The binder covers a small patch of YgiN, a quinol monooxygenase from Pseudomonadota, where the end of a helix runs through an acidic loop into a strand. The patch mixes hydrophobic side chains, charged groups and exposed backbone. The binder is a nanobody of 123 residues.

Target sequence: MDQEVKLVVLIDVQAGKAEQQIRLFNNLKPLVLEEEGCFEYELHRVTDNEDQLVLTERWSSEAAWKAHHETPHMKEASKLTPSFRAGPTKVLRLDLV

Starting binder sequence: EVQLVESGGGLVQPGGSLRLSCAASGFDFFDYGMSWVRQAPGKGLEWIGVIRIAGPTEYNPSLKSLVTISRDNSKNTLYLQMNSLRAEDTATYYCARLRRGVRRPGIGALDIWGQGTTVTVSS

The two are predicted to dock like this:
Amino acid sequence: MDQEVKLVVLIDVQAGKAEQQIRLFNNLKPLVLEEEGCFEYELHRVTDNEDQLVLTERWSSEAAWKAHHETPHMKEASKLTPSFRAGPTKVLRLDLV
Amino acid sequence: EVQLVESGGGLVQPGGSLRLSCAASGFDFFDYGMSWVRQAPGKGLEWIGVIRIAGPTEYNPSLKSLVTISRDNSKNTLYLQMNSLRAEDTATYYCARLRRGVRRPGIGALDIWGQGTTVTVSS
């Protein structure tokens, strides 16, 4: 239960709407980085696909990661994402080998 | 490679003002909360306050009327403005970085420290 959580979130946006995802991320990052247990929260553009973004995250524990989703800022964000995302995100939870 | 370097210390008369600076390098300054701590001669560490990434600036209640913490992210610089200085404010002043993953600030949450700059308030 004290094991760190490392994950990657694959985000597809509607054609031409990456900027909306980037703006949302820029508003969230300062808040998320101050959450208990947040070690990493970074958004990346896929080099050869302007409508695909990748969020990388690292958390001190699964409890910290679950609490993140219950924050007011994440709940508000979830109301906005349907207007620019092309579908549900894919979450890849990673183990260090 | 991660460094914090304080400057601006020196001799000041009682009732005077002084602004300390802390130059940060080797890390993404914008992504961290930053703090000031002081140590009077022969005394323990005294937390002054923290300036956060997004949340409010917080101060030691006993020092709140004396100090203002600010930051300039374009210059990677943290500041401490001190006013109405007294002899008991003589100390070494340290700049420190708040580690990620800690909601509650305090001396124990600080992972990188500068070497300090000395302020002497003397008649």

Numbering is sequential along each chain and follows no antibody scheme. All structures and outcomes are predictions from a modelled interface, not measurements.

At the start, the binder's D31, in CDR1, forms a salt bridge with target K29. In CDR2, I53, A54 and G55 make backbone hydrogen bonds to target E34. In CDR3, R100, G101 and R103 hydrogen-bond to target F39, G37 and E36, respectively. Each trial alters the best design so far, called the incumbent, and is compared with it.

## Trial 1: A54K and R103E

Consider A54K together with R103E: the pair is predicted to hurt binding. In the incumbent, A54 rests against target P30, and the backbone of R103 bonds to target E36. The variant has no reliable pose. Lysine may crowd the helix, or glutamate may be repelled by the acidic loop, but the two effects cannot be separated. Neither change is kept.

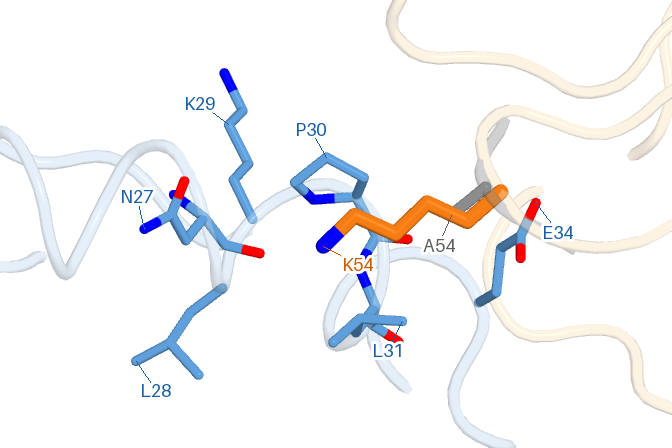
A54K laid onto the earlier pose, with the old side chain gray, the new one orange, and target residues including P30, L31 and E34 blue. The close-ups each come from a single predicted structure, whose polar contacts are dashed; the description keeps to bonds found in a majority of the models.

## Trial 2: A54L

For A54L, predicted affinity goes down. Leucine could in principle extend alanine's hydrophobic contact with target P30, yet the binder no longer settles into a convincing position. One inference is that CDR2, as it sits in this design, has little room for more bulk. Alanine stays.

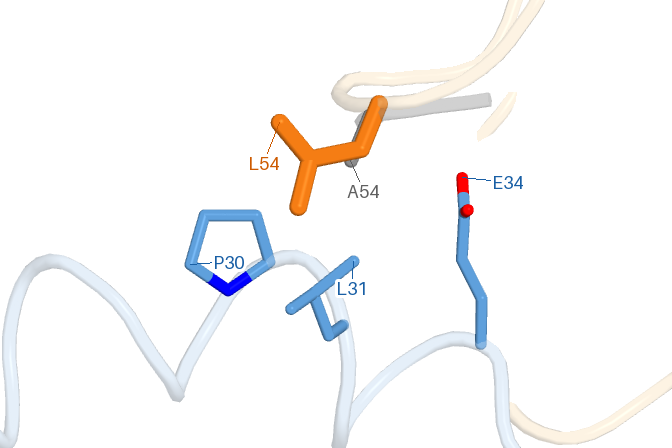
A54L laid onto the earlier pose, beside target P30, L31 and E34.

## Trial 3: A54W

If the binder takes on A54W, its engagement with the target is expected to be impaired. A large, rigid ring system replaces the methyl group next to target P30. Crowding is again plausible, although the pose is too uncertain to show it. The change is dropped.

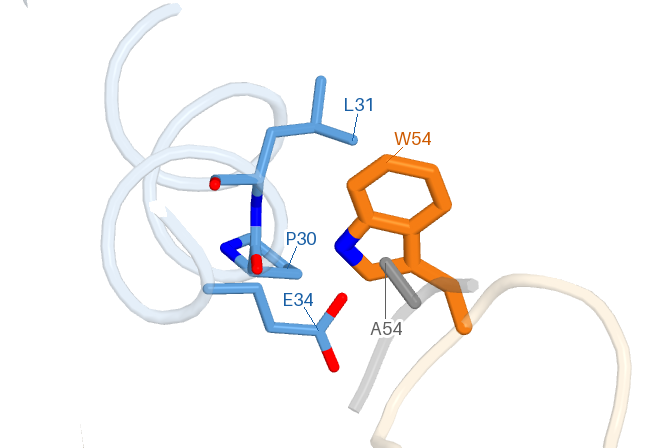
A54W overlaid on the earlier pose, with target P30, L31 and E34.

## Trial 4: R100Y

The predicted effect of R100Y on binding, judged against the incumbent, is a reduction. The binder's R100 hydrogen-bonds to the backbone of target F39, and the shorter, stiffer tyrosine may be unable to follow the same path. No trustworthy pose emerges, and arginine stays.

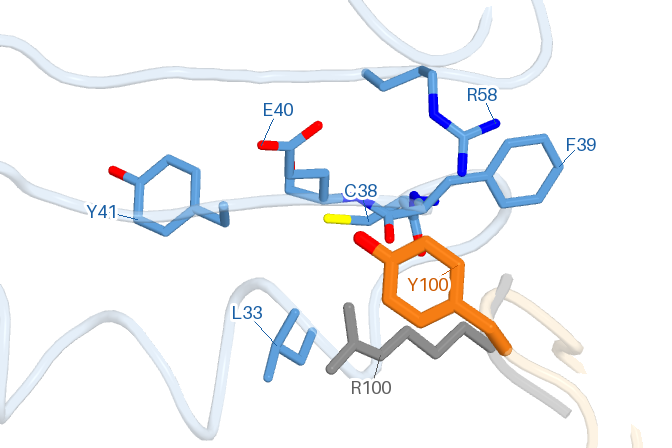
R100Y laid onto the earlier pose, near target L33, C38 and F39.

## Trial 5: R103K

The computed binding outcome for R103K is a wash. Arginine bonds to target E36 through its backbone, whereas lysine lies against that same residue. Both are long and positive, which probably makes them similarly suited to the acidic loop. The incumbent keeps R103.

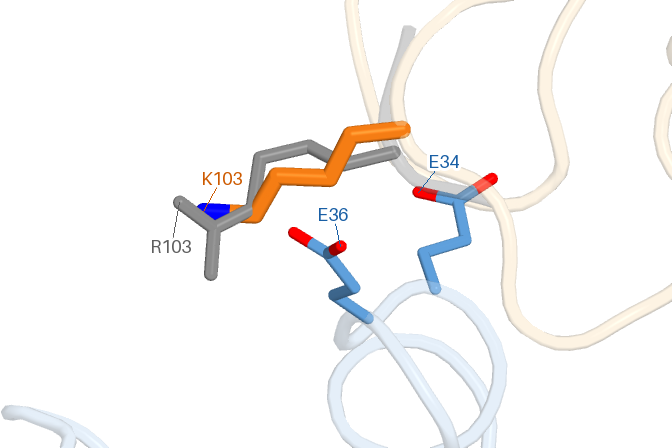
R103K with target E34 and E36.

## Trial 6: A54V

Modelling places A54V below the incumbent. Alanine's contacts with target P30 and E34 give way to an uncertain pose. Even valine's modest branching appears hard to accommodate in this version of the binder, so the starting design remains the incumbent.

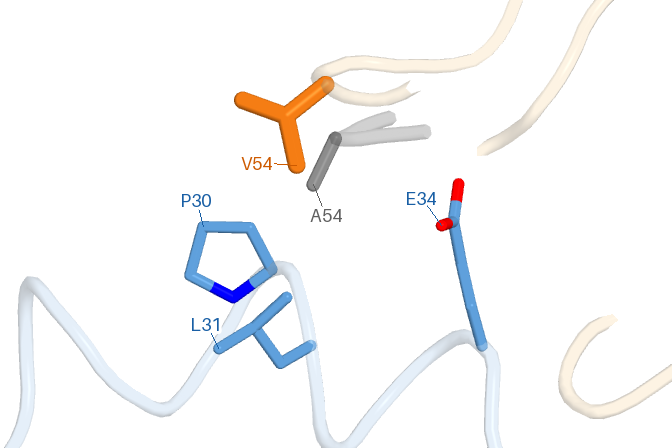
A54V superimposed on the earlier pose, beside target P30, L31 and E34.

## Trial 7: D31M

Now take D31M, which is predicted to help binding greatly. The binder's aspartate pairs with target K29 and touches target L33, but it also sits near the like charge of target E42. Methionine gives up the salt bridge and lies across target K29, P30 and L33.

The likely benefit is twofold: a repulsion disappears, and a flexible nonpolar chain covers more of the helix. A salt bridge has to be weighed against everything else around the charge. D31M is carried forward.

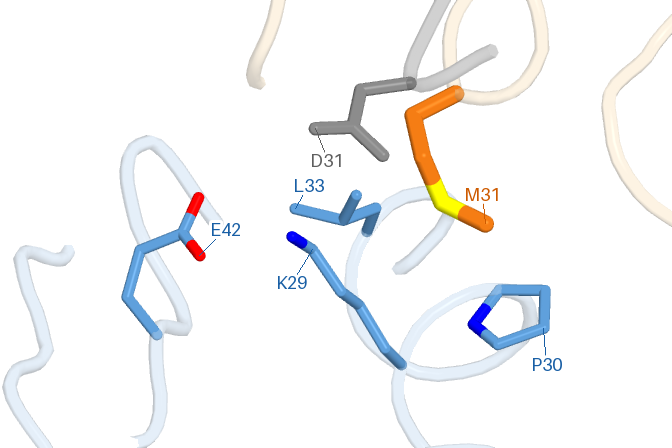
D31M among target K29, P30, L33 and E42.

## Trial 8: L98Q

With L98Q, predicted affinity goes up. This position lies near the base of CDR3, and neither leucine nor glutamine makes lasting contact with the target, so the contacts do not explain the gain. An effect on the loop's shape is possible. L98Q joins the incumbent.

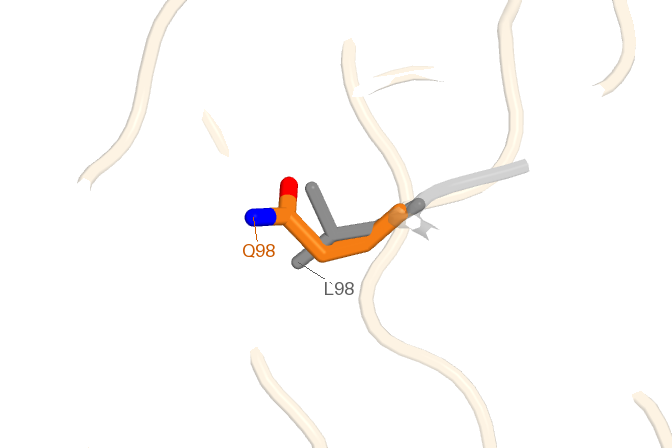
L98Q, with no target residue close enough to be drawn.

## Trial 9: F30K and G33I

If the binder takes on F30K and G33I, both in CDR1, its engagement is expected to be enhanced. Binder position 30 has no stable contact before or after. The new I33, however, presses against target E34, which glycine does not steadily reach. In CDR2, R52 gains a salt bridge to that glutamate while G55 loses its backbone bond to it.

This rearrangement suggests a role for isoleucine, but the trial cannot divide the credit. Both changes are kept.

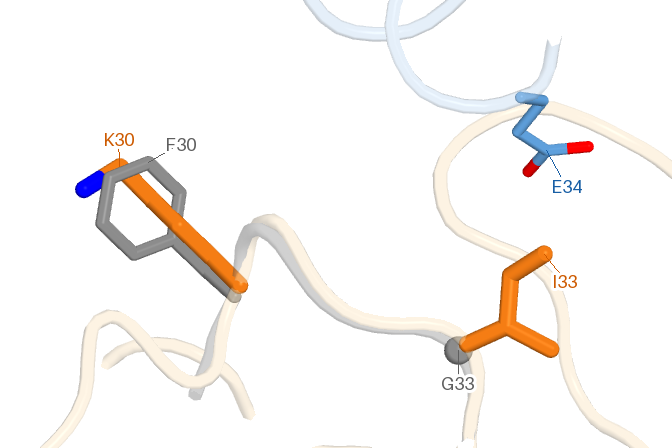
G33I and F30K, shown with target E34.

## Trial 10: R100Q

Judged against the incumbent, the modelled effect of R100Q is a large reduction in binding. By this stage the binder's R100 lies against target L33 and F39, while glutamine only grazes those residues and C38. Arginine's long chain and flat end can serve as a packing surface, and glutamine probably supplies too little of one. R100 stays.

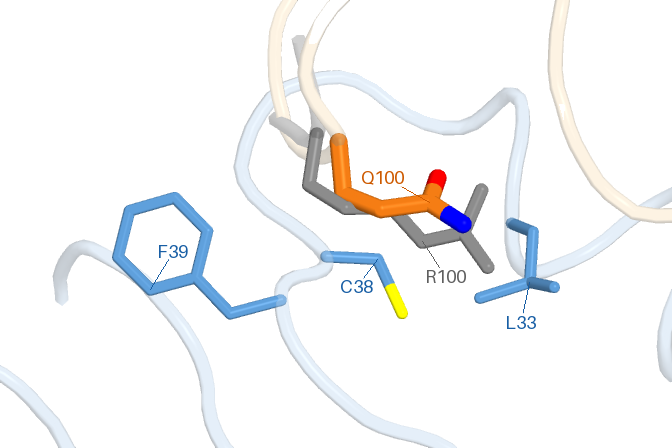
R100Q beside target L33, C38 and F39.

## Trial 11: A54V and R104N

For A54V with R104N, the predicted binding outcome is a draw. The incumbent's A54 now contributes only its backbone bond to target E34. Valine retains that bond and adds contact with target P30 and L31. In CDR3, either residue at 104 merely brushes target E36.

Valine fares worse in trial 6, so the intervening changes may have made room for it, though compensation by R104N cannot be excluded. Neither change is adopted.

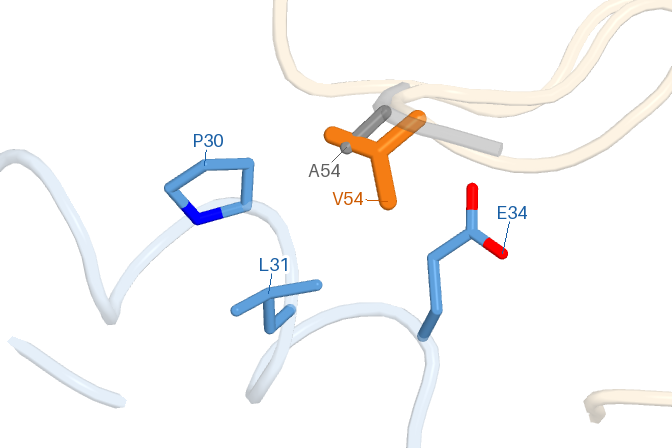
A54V with target P30, L31 and E34.

## Trial 12: A54H

The prediction puts A54H about level with the incumbent. Histidine preserves the backbone bond to target E34 and reaches target L31. As a single change, it shows more cleanly that binder position 54 now tolerates a larger residue. The cost of covering a polar ring may offset the added contact. Alanine remains.

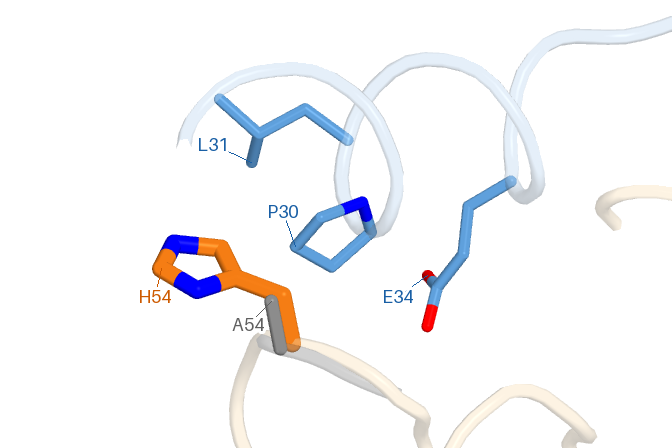
A54H next to target P30, L31 and E34.

## Trial 13: G101N

Turn to G101N, which is predicted to hurt binding badly. The binder's G101 bonds backbone to backbone with target G37 and C38, and with asparagine there is no dependable pose. Glycine allows a close approach and backbone angles that most residues find costly, either of which may be needed here. It is retained.

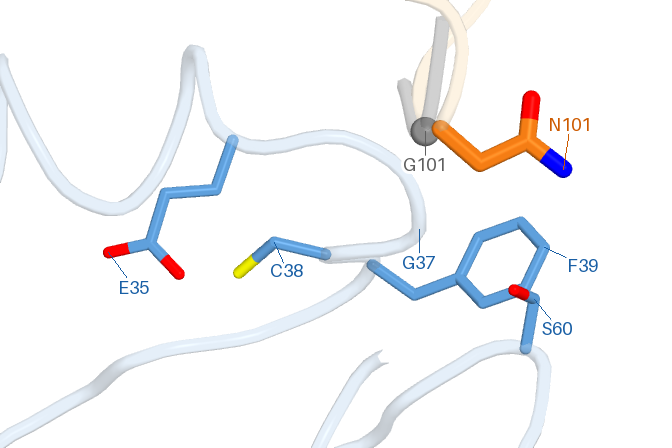
G101N near target E35, G37, C38 and F39.

## Trial 14: I53H

For I53H, predicted affinity drops sharply. Isoleucine contacts target P30 and E34 and makes a backbone bond to the latter. Histidine keeps these, touches target L31 and adds a hydrogen bond to E34, while the binder's R103 gains contact with target E36.

The contacts alone therefore do not explain the loss. Perhaps stripping water from histidine costs more than its new bond repays. I53 stays.

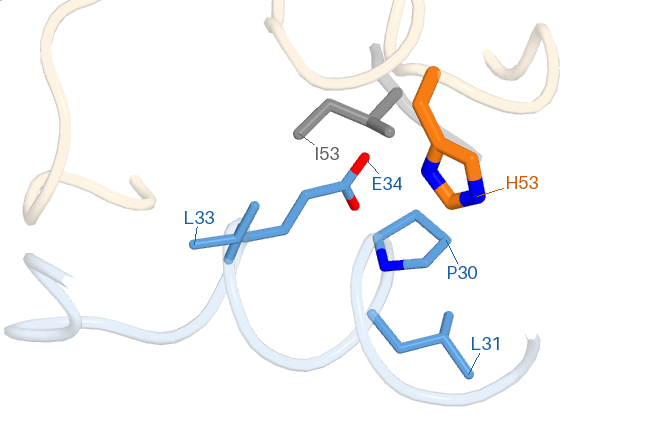
I53H among target P30, L31, L33 and E34.

## Trial 15: A54L

If the present incumbent takes on A54L, its engagement is expected to improve. Alanine's backbone bond to target E34 is lost, but leucine settles onto target P30 and L31, a nonpolar surface that suits it.

The same change loses in trial 2. The changes adopted since then have presumably altered how CDR2 meets the helix, although no trial shows which is responsible. This time A54L is carried forward.

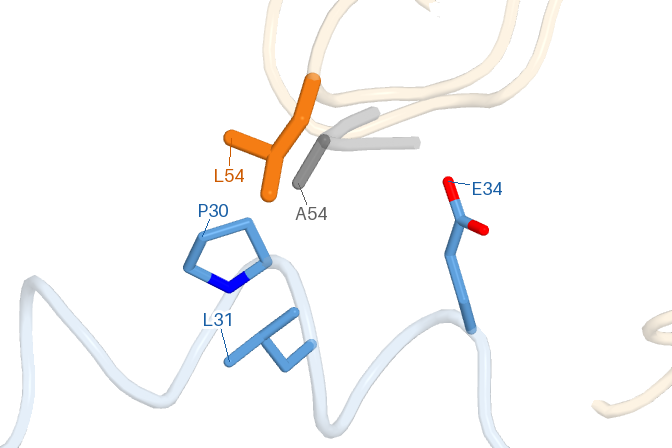
A54L beside target P30, L31 and E34.

## Trial 16: I33G and L54V

The computed effect of I33G with L54V is a reduction in binding. Glycine gives up isoleucine's contact with target E34, and valine touches target P30 without reaching target L31. The binder's I53 picks up contact with target L33, evidently too little to compensate. Both changes remove nonpolar surface, so either could contribute, and neither is kept.

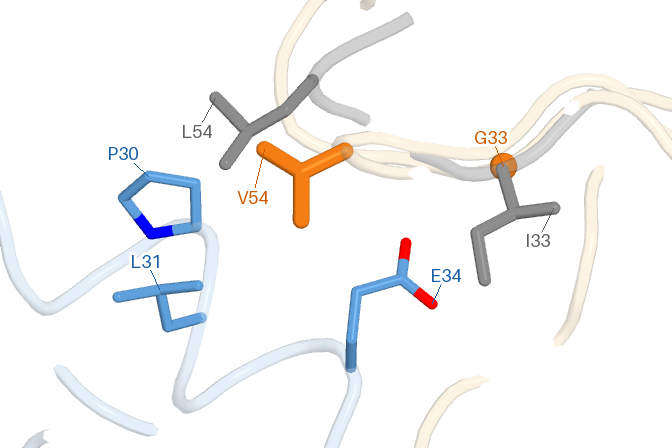
L54V and I33G with target P30, L31 and E34.

## Trial 17: R100M

Compared with the incumbent, the predicted binding outcome for R100M is a loss. Where arginine rests on target L33 and F39, methionine meets target E19, Q20 and R23, because the binder adopts a different pose. A long nonpolar chain thus seems insufficient to hold the original arrangement, and arginine's charged end may matter too. R100 is retained.

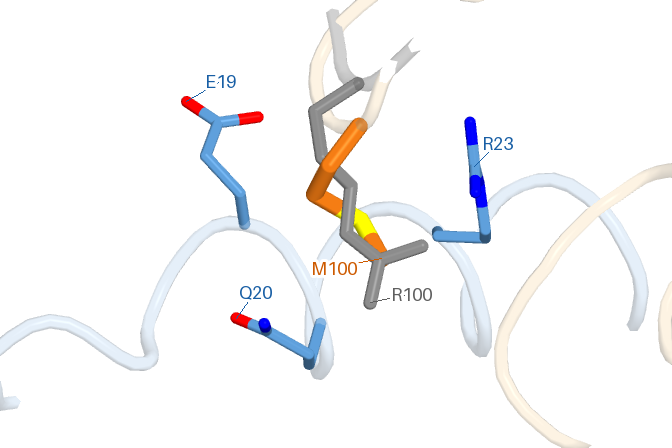
R100M near target E19, Q20 and R23, with the old binder laid onto the new pose.

## Trial 18: I33V

Modelling places I33V roughly level with the incumbent. Both side chains lean on target E34, which suggests that a branched nonpolar residue suffices and isoleucine's extra carbon adds little. The incumbent keeps I33.

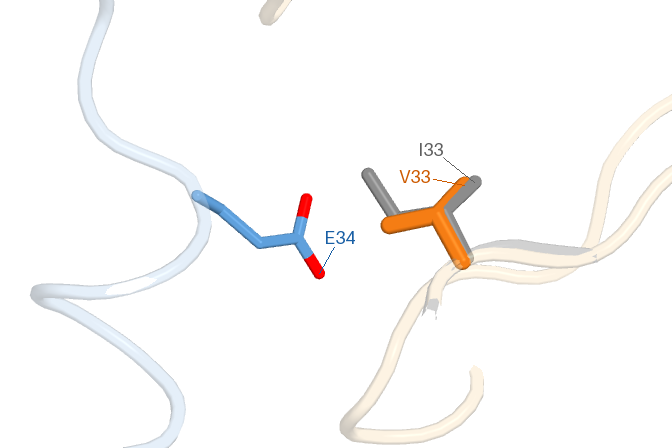
I33V beside target E34.

## What the target wants

The best design overall is the one from trial 15. It carries F30K, D31M, G33I, A54L and L98Q, and is predicted to bind far better than the start, with a confidently modelled interface.

Final binder sequence: EVQLVESGGGLVQPGGSLRLSCAASGFDFKMYIMSWVRQAPGKGLEWIGVIRILGPTEYNPSLKSLVTISRDNSKNTLYLQMNSLRAEDTATYYCARQRRGVRRPGIGALDIWGQGTTVTVSS

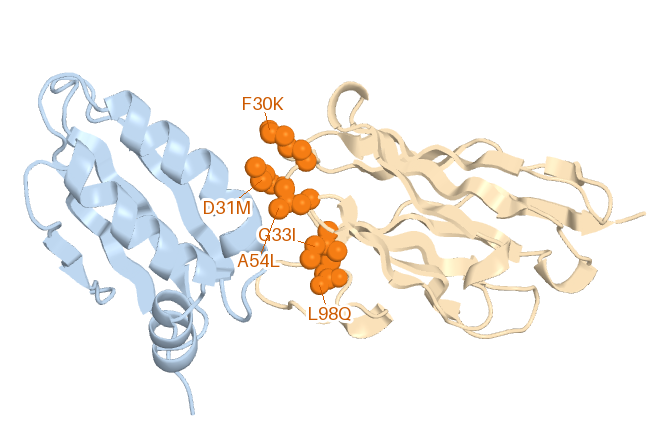
The whole final complex, with the target pale blue, the binder pale orange, and side chains that differ from the start as orange spheres.

Over the target's helix, the predictions favor nonpolar side chains: binder M31 across target K29, P30 and L33, binder I53 on target P30 and E34, and binder L54 on target P30 and L31. Leucine at 54 helps only once other changes are in place, so a losing change can be worth revisiting. Target E34 is a hub, receiving a salt bridge from R52, a backbone bond from I53, and packing from isoleucine or valine at binder position 33.

Along the loop and strand, the predictions favor arginine at binder position 100, against target L33 and F39, and glycine at 101, pairing with the backbone of target G37 and C38. Position 103 accepts arginine or lysine, and glutamine is preferred to leucine at 98 despite making no steady contact.

On the binder, the predictions argue against aspartate at 31, histidine at 53, asparagine at 101, shrinking 33 and 54 together, and replacing R100 with tyrosine, glutamine or methionine.